The starting design is an antibody Fv modelled against a carrier domain-containing protein from Hyphomicrobiales, with its heavy chain (HC) and light chain (LC) sharing one target helix and the HC reaching into the flanking loops. Nothing here was measured: structures and outcomes alike are computed predictions.

Target: MSTIRQAVVDILVERGGDPSIDPGEALFTSGRLDSVAAVQIMLVLERDFGIDLAEADFDISRLDTLNDLEQLVSA

Starting design: VH: QVQLVQSGAEVKKPGASVKVSCKGSGYTFTKYFMHWVRQAPGQRLEWIGEIGAGGIYIKYNQKFKGRVTLTVDISASTAYMELSSLRSEDTAVYYCARVSFIGAQITLDIWGQGTLVTVSS VL: DVVMTQSPLSLPVTPGEPASISCRSSQSLSTPYGKNLLNWYLQKPGQSPQLLIYGASNRASGVPDRFSGSGSGTDFTLKISRVEAEDVGVYYCMQTLQLPLTFGQGTKVEIK

Numbering is sequential along each chain, and residues without HC or LC belong to the target. At the centre, HC F101 rests against S35, A38, V39, M42 and I60. Around it, HC E50 hydrogen-bonds to S35 and LC L99 covers D34 and V36. Salt bridges join HC K31 to D59 and LC K35 to E46.

Problem: Would HC A53→P, in CDR-H2, be a step backward for this binder?

Solution: No, it is a predicted step forward, and it is carried on. Alanine has no steady target contact, while proline grazes F28 and T29. Elsewhere, HC G103 gains a backbone hydrogen bond with E55, and LC P32 loses one to R47. Proline restricts the backbone, so it may help by settling the loop's shape.

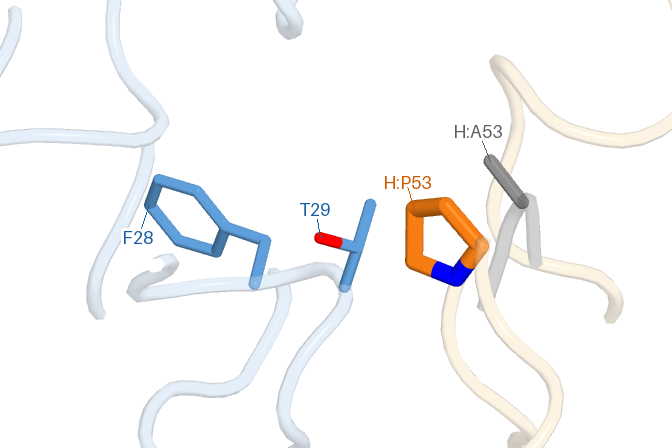
HC A53→P is shown near F28 and T29, with the old side chain gray, the new one orange and target residues blue. Here and below, any dashes link polar atoms that lie close in one sampled model; the text counts only contacts that most of the models share.

Problem: Does HC G54→N, next door, strengthen or weaken the complex?

Solution: It weakens the modelled complex, so glycine stays. Glycine only brushes T29, whereas asparagine leans on it and hydrogen-bonds to its backbone. The HC G103 bond to E55 disappears. Perhaps this turn needs glycine's backbone freedom more than an extra contact.

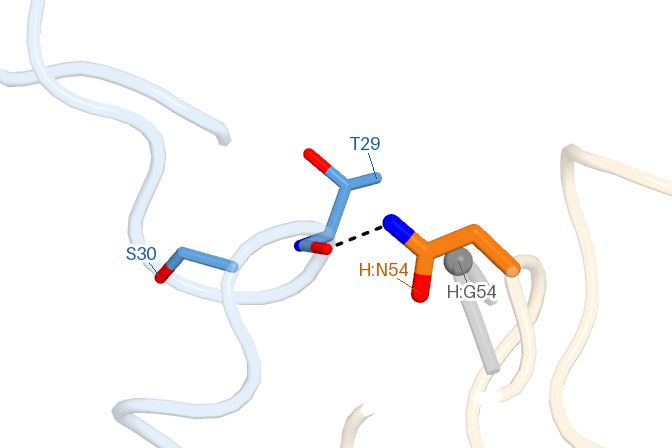
HC G54→N is shown with T29 and S30.

Problem: Does LC Q98→E, in CDR-L3, improve binding, or is it a liability?

Solution: Neither; it is predicted to be neutral and is set aside. Both side chains just skim V36, so the new charge has no evident partner. HC F33 loses contact with F28, and HC G103 its bond to E55, at no apparent cost.

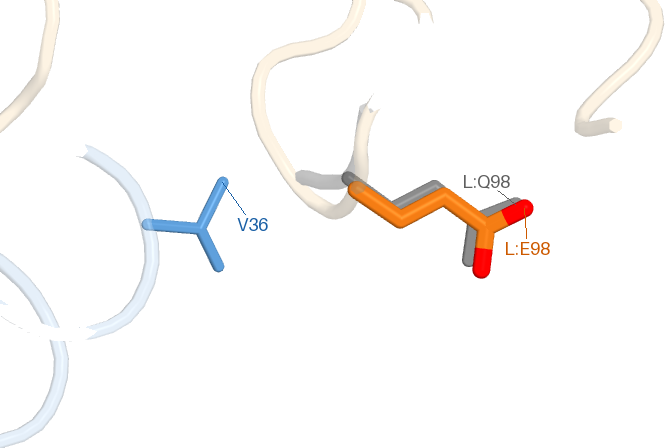
LC Q98→E is shown beside V36.

Problem: Does HC Y57→F, in CDR-H2, leave binding unchanged?

Solution: Yes, computed binding is about the same, and tyrosine stays. Removing the hydroxyl costs a hydrogen bond to D34, but the ring adds R32 and L33 to its contacts with G31 and D34. HC K59 gains a salt bridge to D34 while nearing the like-charged R15, and the HC G103 bond to E55 goes. These changes may cancel out.

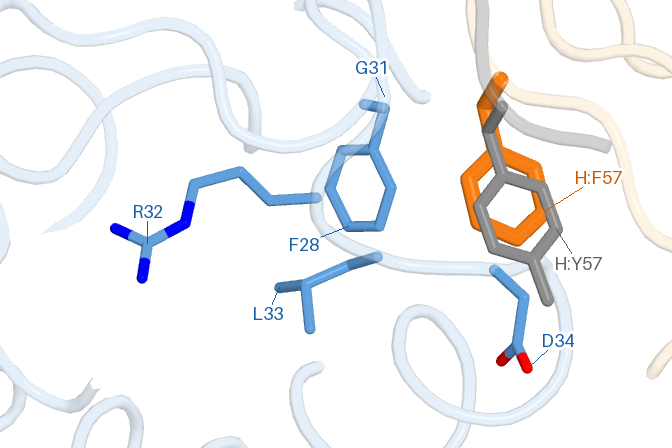
HC Y57→F is shown with F28 and the stretch from G31 to D34.

Problem: What would you expect from LC Q98→L?

Solution: Expect roughly unchanged binding, so this variant is also dropped. Leucine touches V36 as lightly as glutamine does. With polar, acidic and hydrophobic side chains faring alike, this position seems too peripheral to matter much.

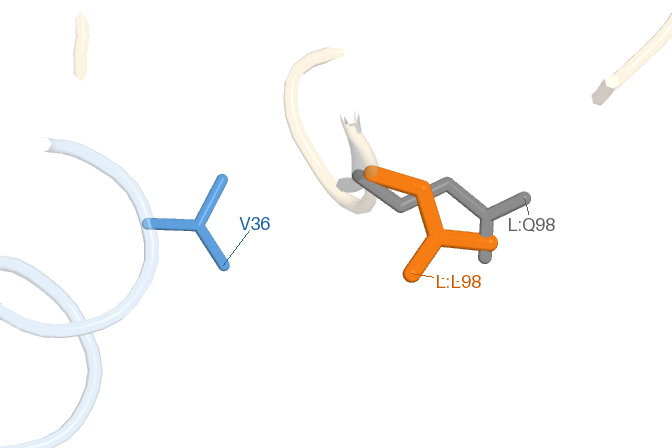
LC Q98→L is shown beside V36.

Problem: Would HC E50→Y, in CDR-H2, be a step backward?

Solution: Yes, predicted binding worsens sharply, and glutamate stays. Although close to the like-charged D34, it hydrogen-bonds to both the backbone and side chain of S35. The tyrosine variant cannot be placed reliably on the target, so its contacts are unknown. A bulky ring probably cannot reproduce that polar fit.

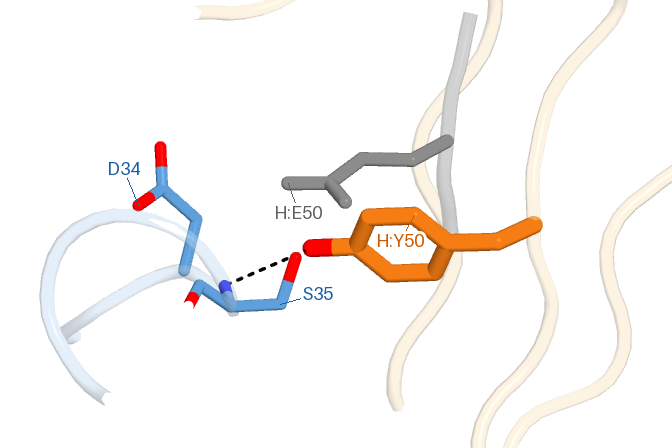
HC E50→Y is shown with D34 and S35.

Problem: Does HC F101→Q, in CDR-H3, strengthen or weaken the complex?

Solution: It greatly weakens the predicted complex and is rejected. Phenylalanine fits among S35, A38, V39, M42 and I60, while its backbone bonds to that of F58. With glutamine, no trustworthy arrangement emerges. A flexible, polar side chain is presumably a poor match for this mostly hydrophobic patch.

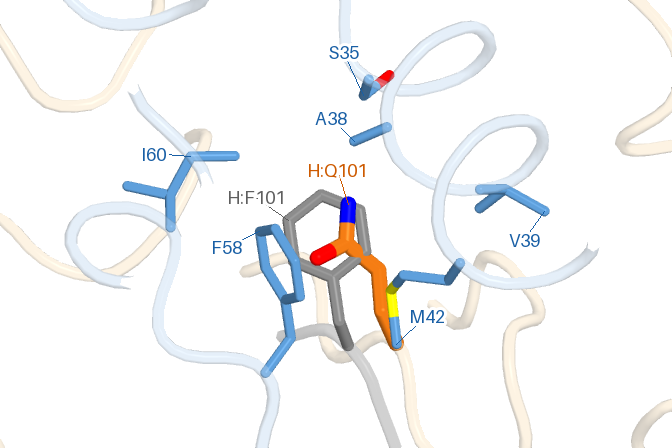
HC F101→Q is shown among S35, A38, V39, M42, F58 and I60.

Problem: Does LC L99→K, in CDR-L3, improve binding, or is it a liability?

Solution: It is a predicted liability, so leucine remains. Lysine forms a salt bridge with D34 but gives up leucine's packing against D34 and V36. Backbone bonds from HC F101 to F58 and HC G103 to E55 also vanish. The charge pair apparently cannot repay those losses.

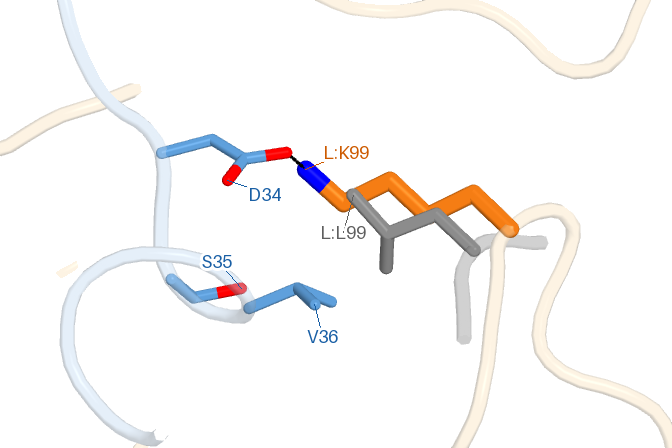
LC L99→K is shown with D34, S35 and V36.

Problem: Does HC I106→L, in CDR-H3, leave binding unchanged?

Solution: No, predicted binding goes up, and the mutation joins HC P53 in the best design so far. Leucine keeps the contacts with S35 and V36 but lets go of V39. HC F101 gains a backbone bond with D57, while HC G103 loses its bond with E55. Moving the side chain's branch point outward may let the loop sit more comfortably.

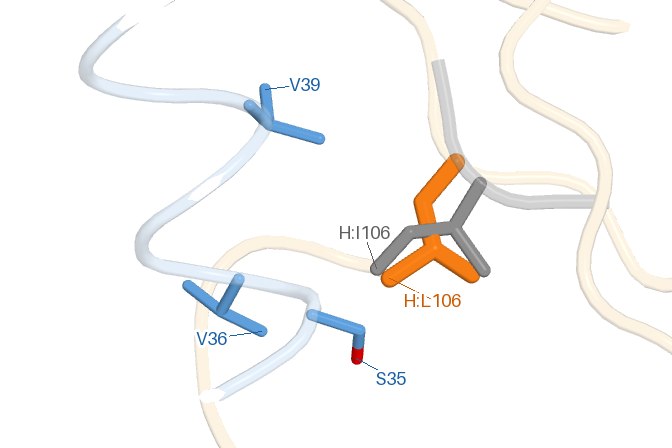
HC I106→L is shown against S35, V36 and V39.

Problem: What would you expect if LC P32→S were made in CDR-L1?

Solution: Expect much the same binding, and proline is retained. Serine turns a glancing contact with R47 into a hydrogen bond. Water competes for such bonds at an interface's edge, which could explain the lack of benefit.

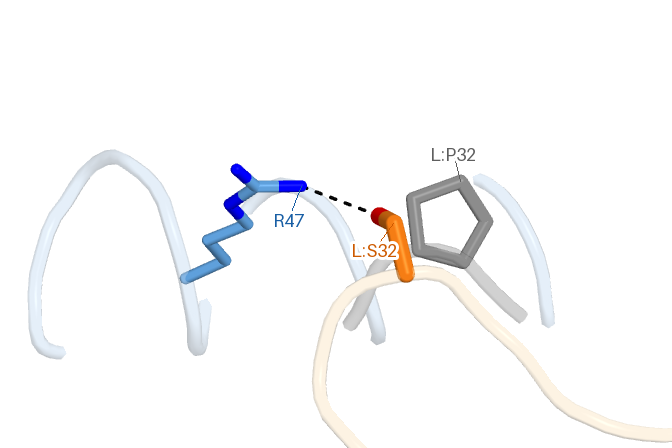
LC P32→S is shown beside R47.

Problem: Would HC I58→A, in CDR-H2, set this binder back?

Solution: No, modelled binding improves, making this the best design so far. Neither residue touches the target steadily. However, HC P53 now rests on F28, and HC K59 forms a salt bridge with D34, though it also approaches R15. The benefit looks indirect, with the smaller side chain perhaps letting its neighbours shift.

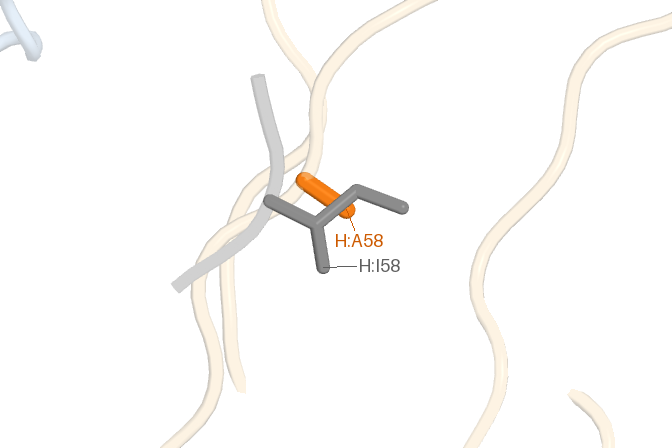
HC I58→A is shown with no target residue close enough to draw.

Problem: Does LC Y33→V, in CDR-L1, strengthen or weaken the complex?

Solution: It does neither in the prediction and is not kept. Tyrosine lies across L43, V44 and R47 and hydrogen-bonds to D48. Valine reaches only R47, and LC K35 also loses touch with L43. The contacts do not explain why these losses cost so little.

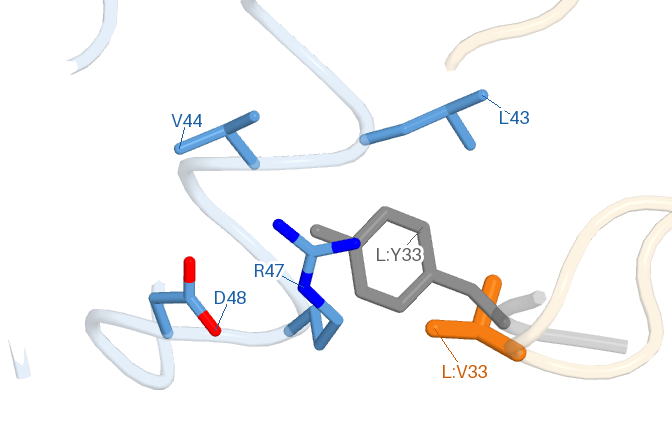
LC Y33→V is shown with L43, V44, R47 and D48.

Problem: Is HC R98→H, at the base of CDR-H3, an improvement or a liability?

Solution: Neither; computed binding holds level, and arginine stays. It only grazes D57, and histidine makes no lasting contact, while HC L106 picks up V39. The positive charge here seems to contribute little.

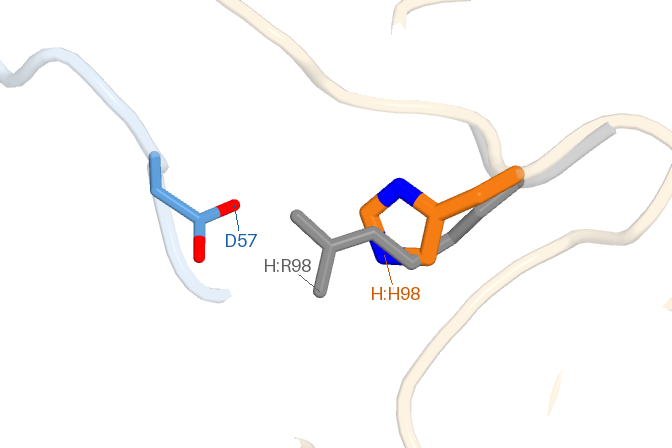
HC R98→H is shown near D57.

Problem: Does HC S100→L, also in CDR-H3, leave binding unchanged?

Solution: Yes, predicted binding is essentially unchanged, so serine remains. Its hydrogen bond to D57 gives way to leucine's packing against the same residue. HC K31 also settles against D59, and HC P53 against I60. The added packing may offset the missing bond.

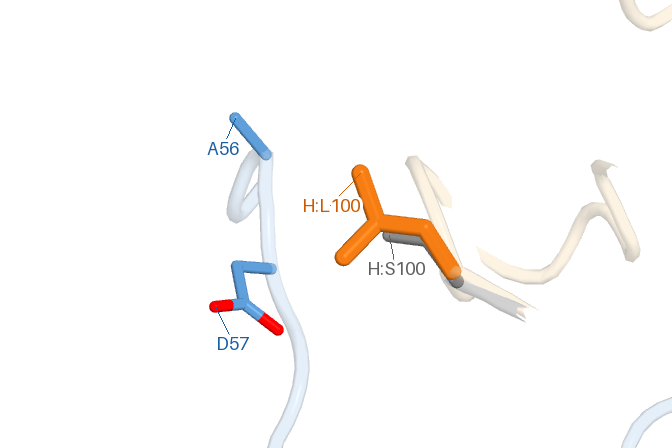
HC S100→L is shown with A56 and D57.

Problem: What would you expect from LC Y33→W?

Solution: Expect similar binding, and tyrosine again stays. Tryptophan holds L43 and R47 but loses V44 and the bond to D48, while LC T31 slips off L43. Since both valine and a larger ring are tolerated, this end of the helix appears undemanding about size.

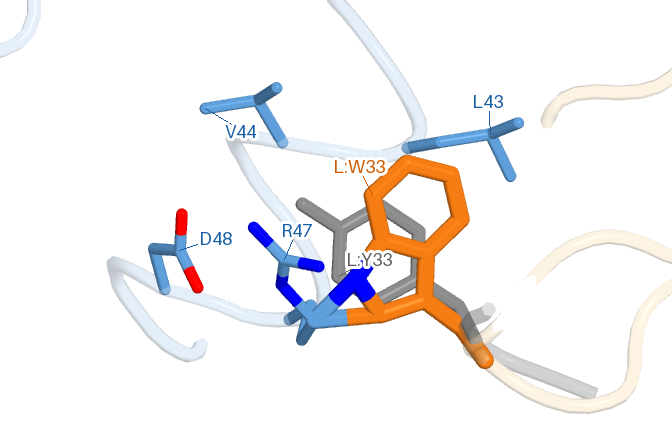
LC Y33→W is shown with L43, V44, R47 and D48.

Problem: Would HC F101→I be a step backward?

Solution: Yes, predicted binding worsens, and phenylalanine is kept. Isoleucine touches V39, M42 and F58 but loses S35, A38, I60 and the backbone bonds to D57 and F58. Other contacts rearrange: HC F33 gains I60, for example, while HC P53 loses F28 and HC L106 loses V36. Taken with the glutamine variant, this suggests that the patch needs the ring's size and shape as well as its hydrophobicity.

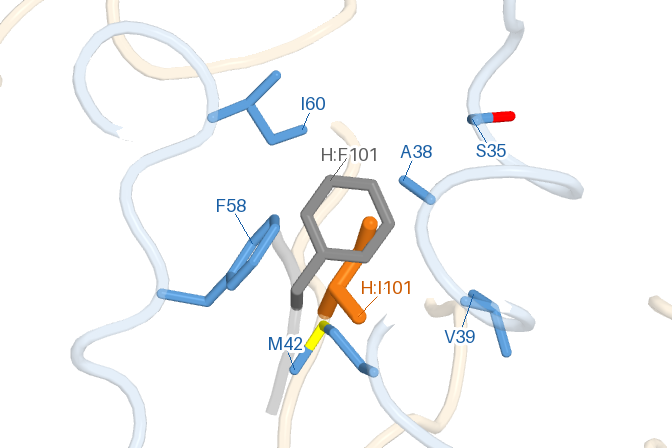
HC F101→I is shown among S35, A38, V39, M42, F58 and I60.

The best design overall combines HC A53→P, HC I106→L and HC I58→A. It ranks far above the start in predicted binding, and its interface is modelled with confidence.

Final design: VH: QVQLVQSGAEVKKPGASVKVSCKGSGYTFTKYFMHWVRQAPGQRLEWIGEIGPGGIYAKYNQKFKGRVTLTVDISASTAYMELSSLRSEDTAVYYCARVSFIGAQLTLDIWGQGTLVTVSS VL: DVVMTQSPLSLPVTPGEPASISCRSSQSLSTPYGKNLLNWYLQKPGQSPQLLIYGASNRASGVPDRFSGSGSGTDFTLKISRVEAEDVGVYYCMQTLQLPLTFGQGTKVEIK

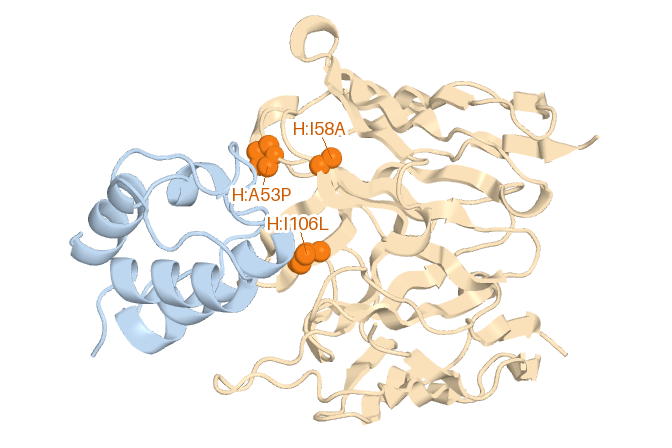
The whole final complex is shown with the target pale blue, the binder pale orange and side chains that differ from the start as orange spheres.

So what does this target want? The predictions favor phenylalanine at HC 101, against A38, V39, M42 and I60, with its backbone bonded to D57 and F58. They favor glutamate at HC 50 to hydrogen-bond with S35, and leucines at HC 106 and LC 99 to cover V36. In CDR-H2 they prefer proline at HC 53, glycine at HC 54 and a small alanine at HC 58, probably for the loop shape these allow.

The substitutions tried at LC 32, 33 and 98 and at HC 57, 98 and 100 make little predicted difference. The changes to avoid, on these predictions, are removing the ring at HC 101, putting tyrosine at HC 50 or asparagine at HC 54, and trading the packing at LC 99 for a salt bridge.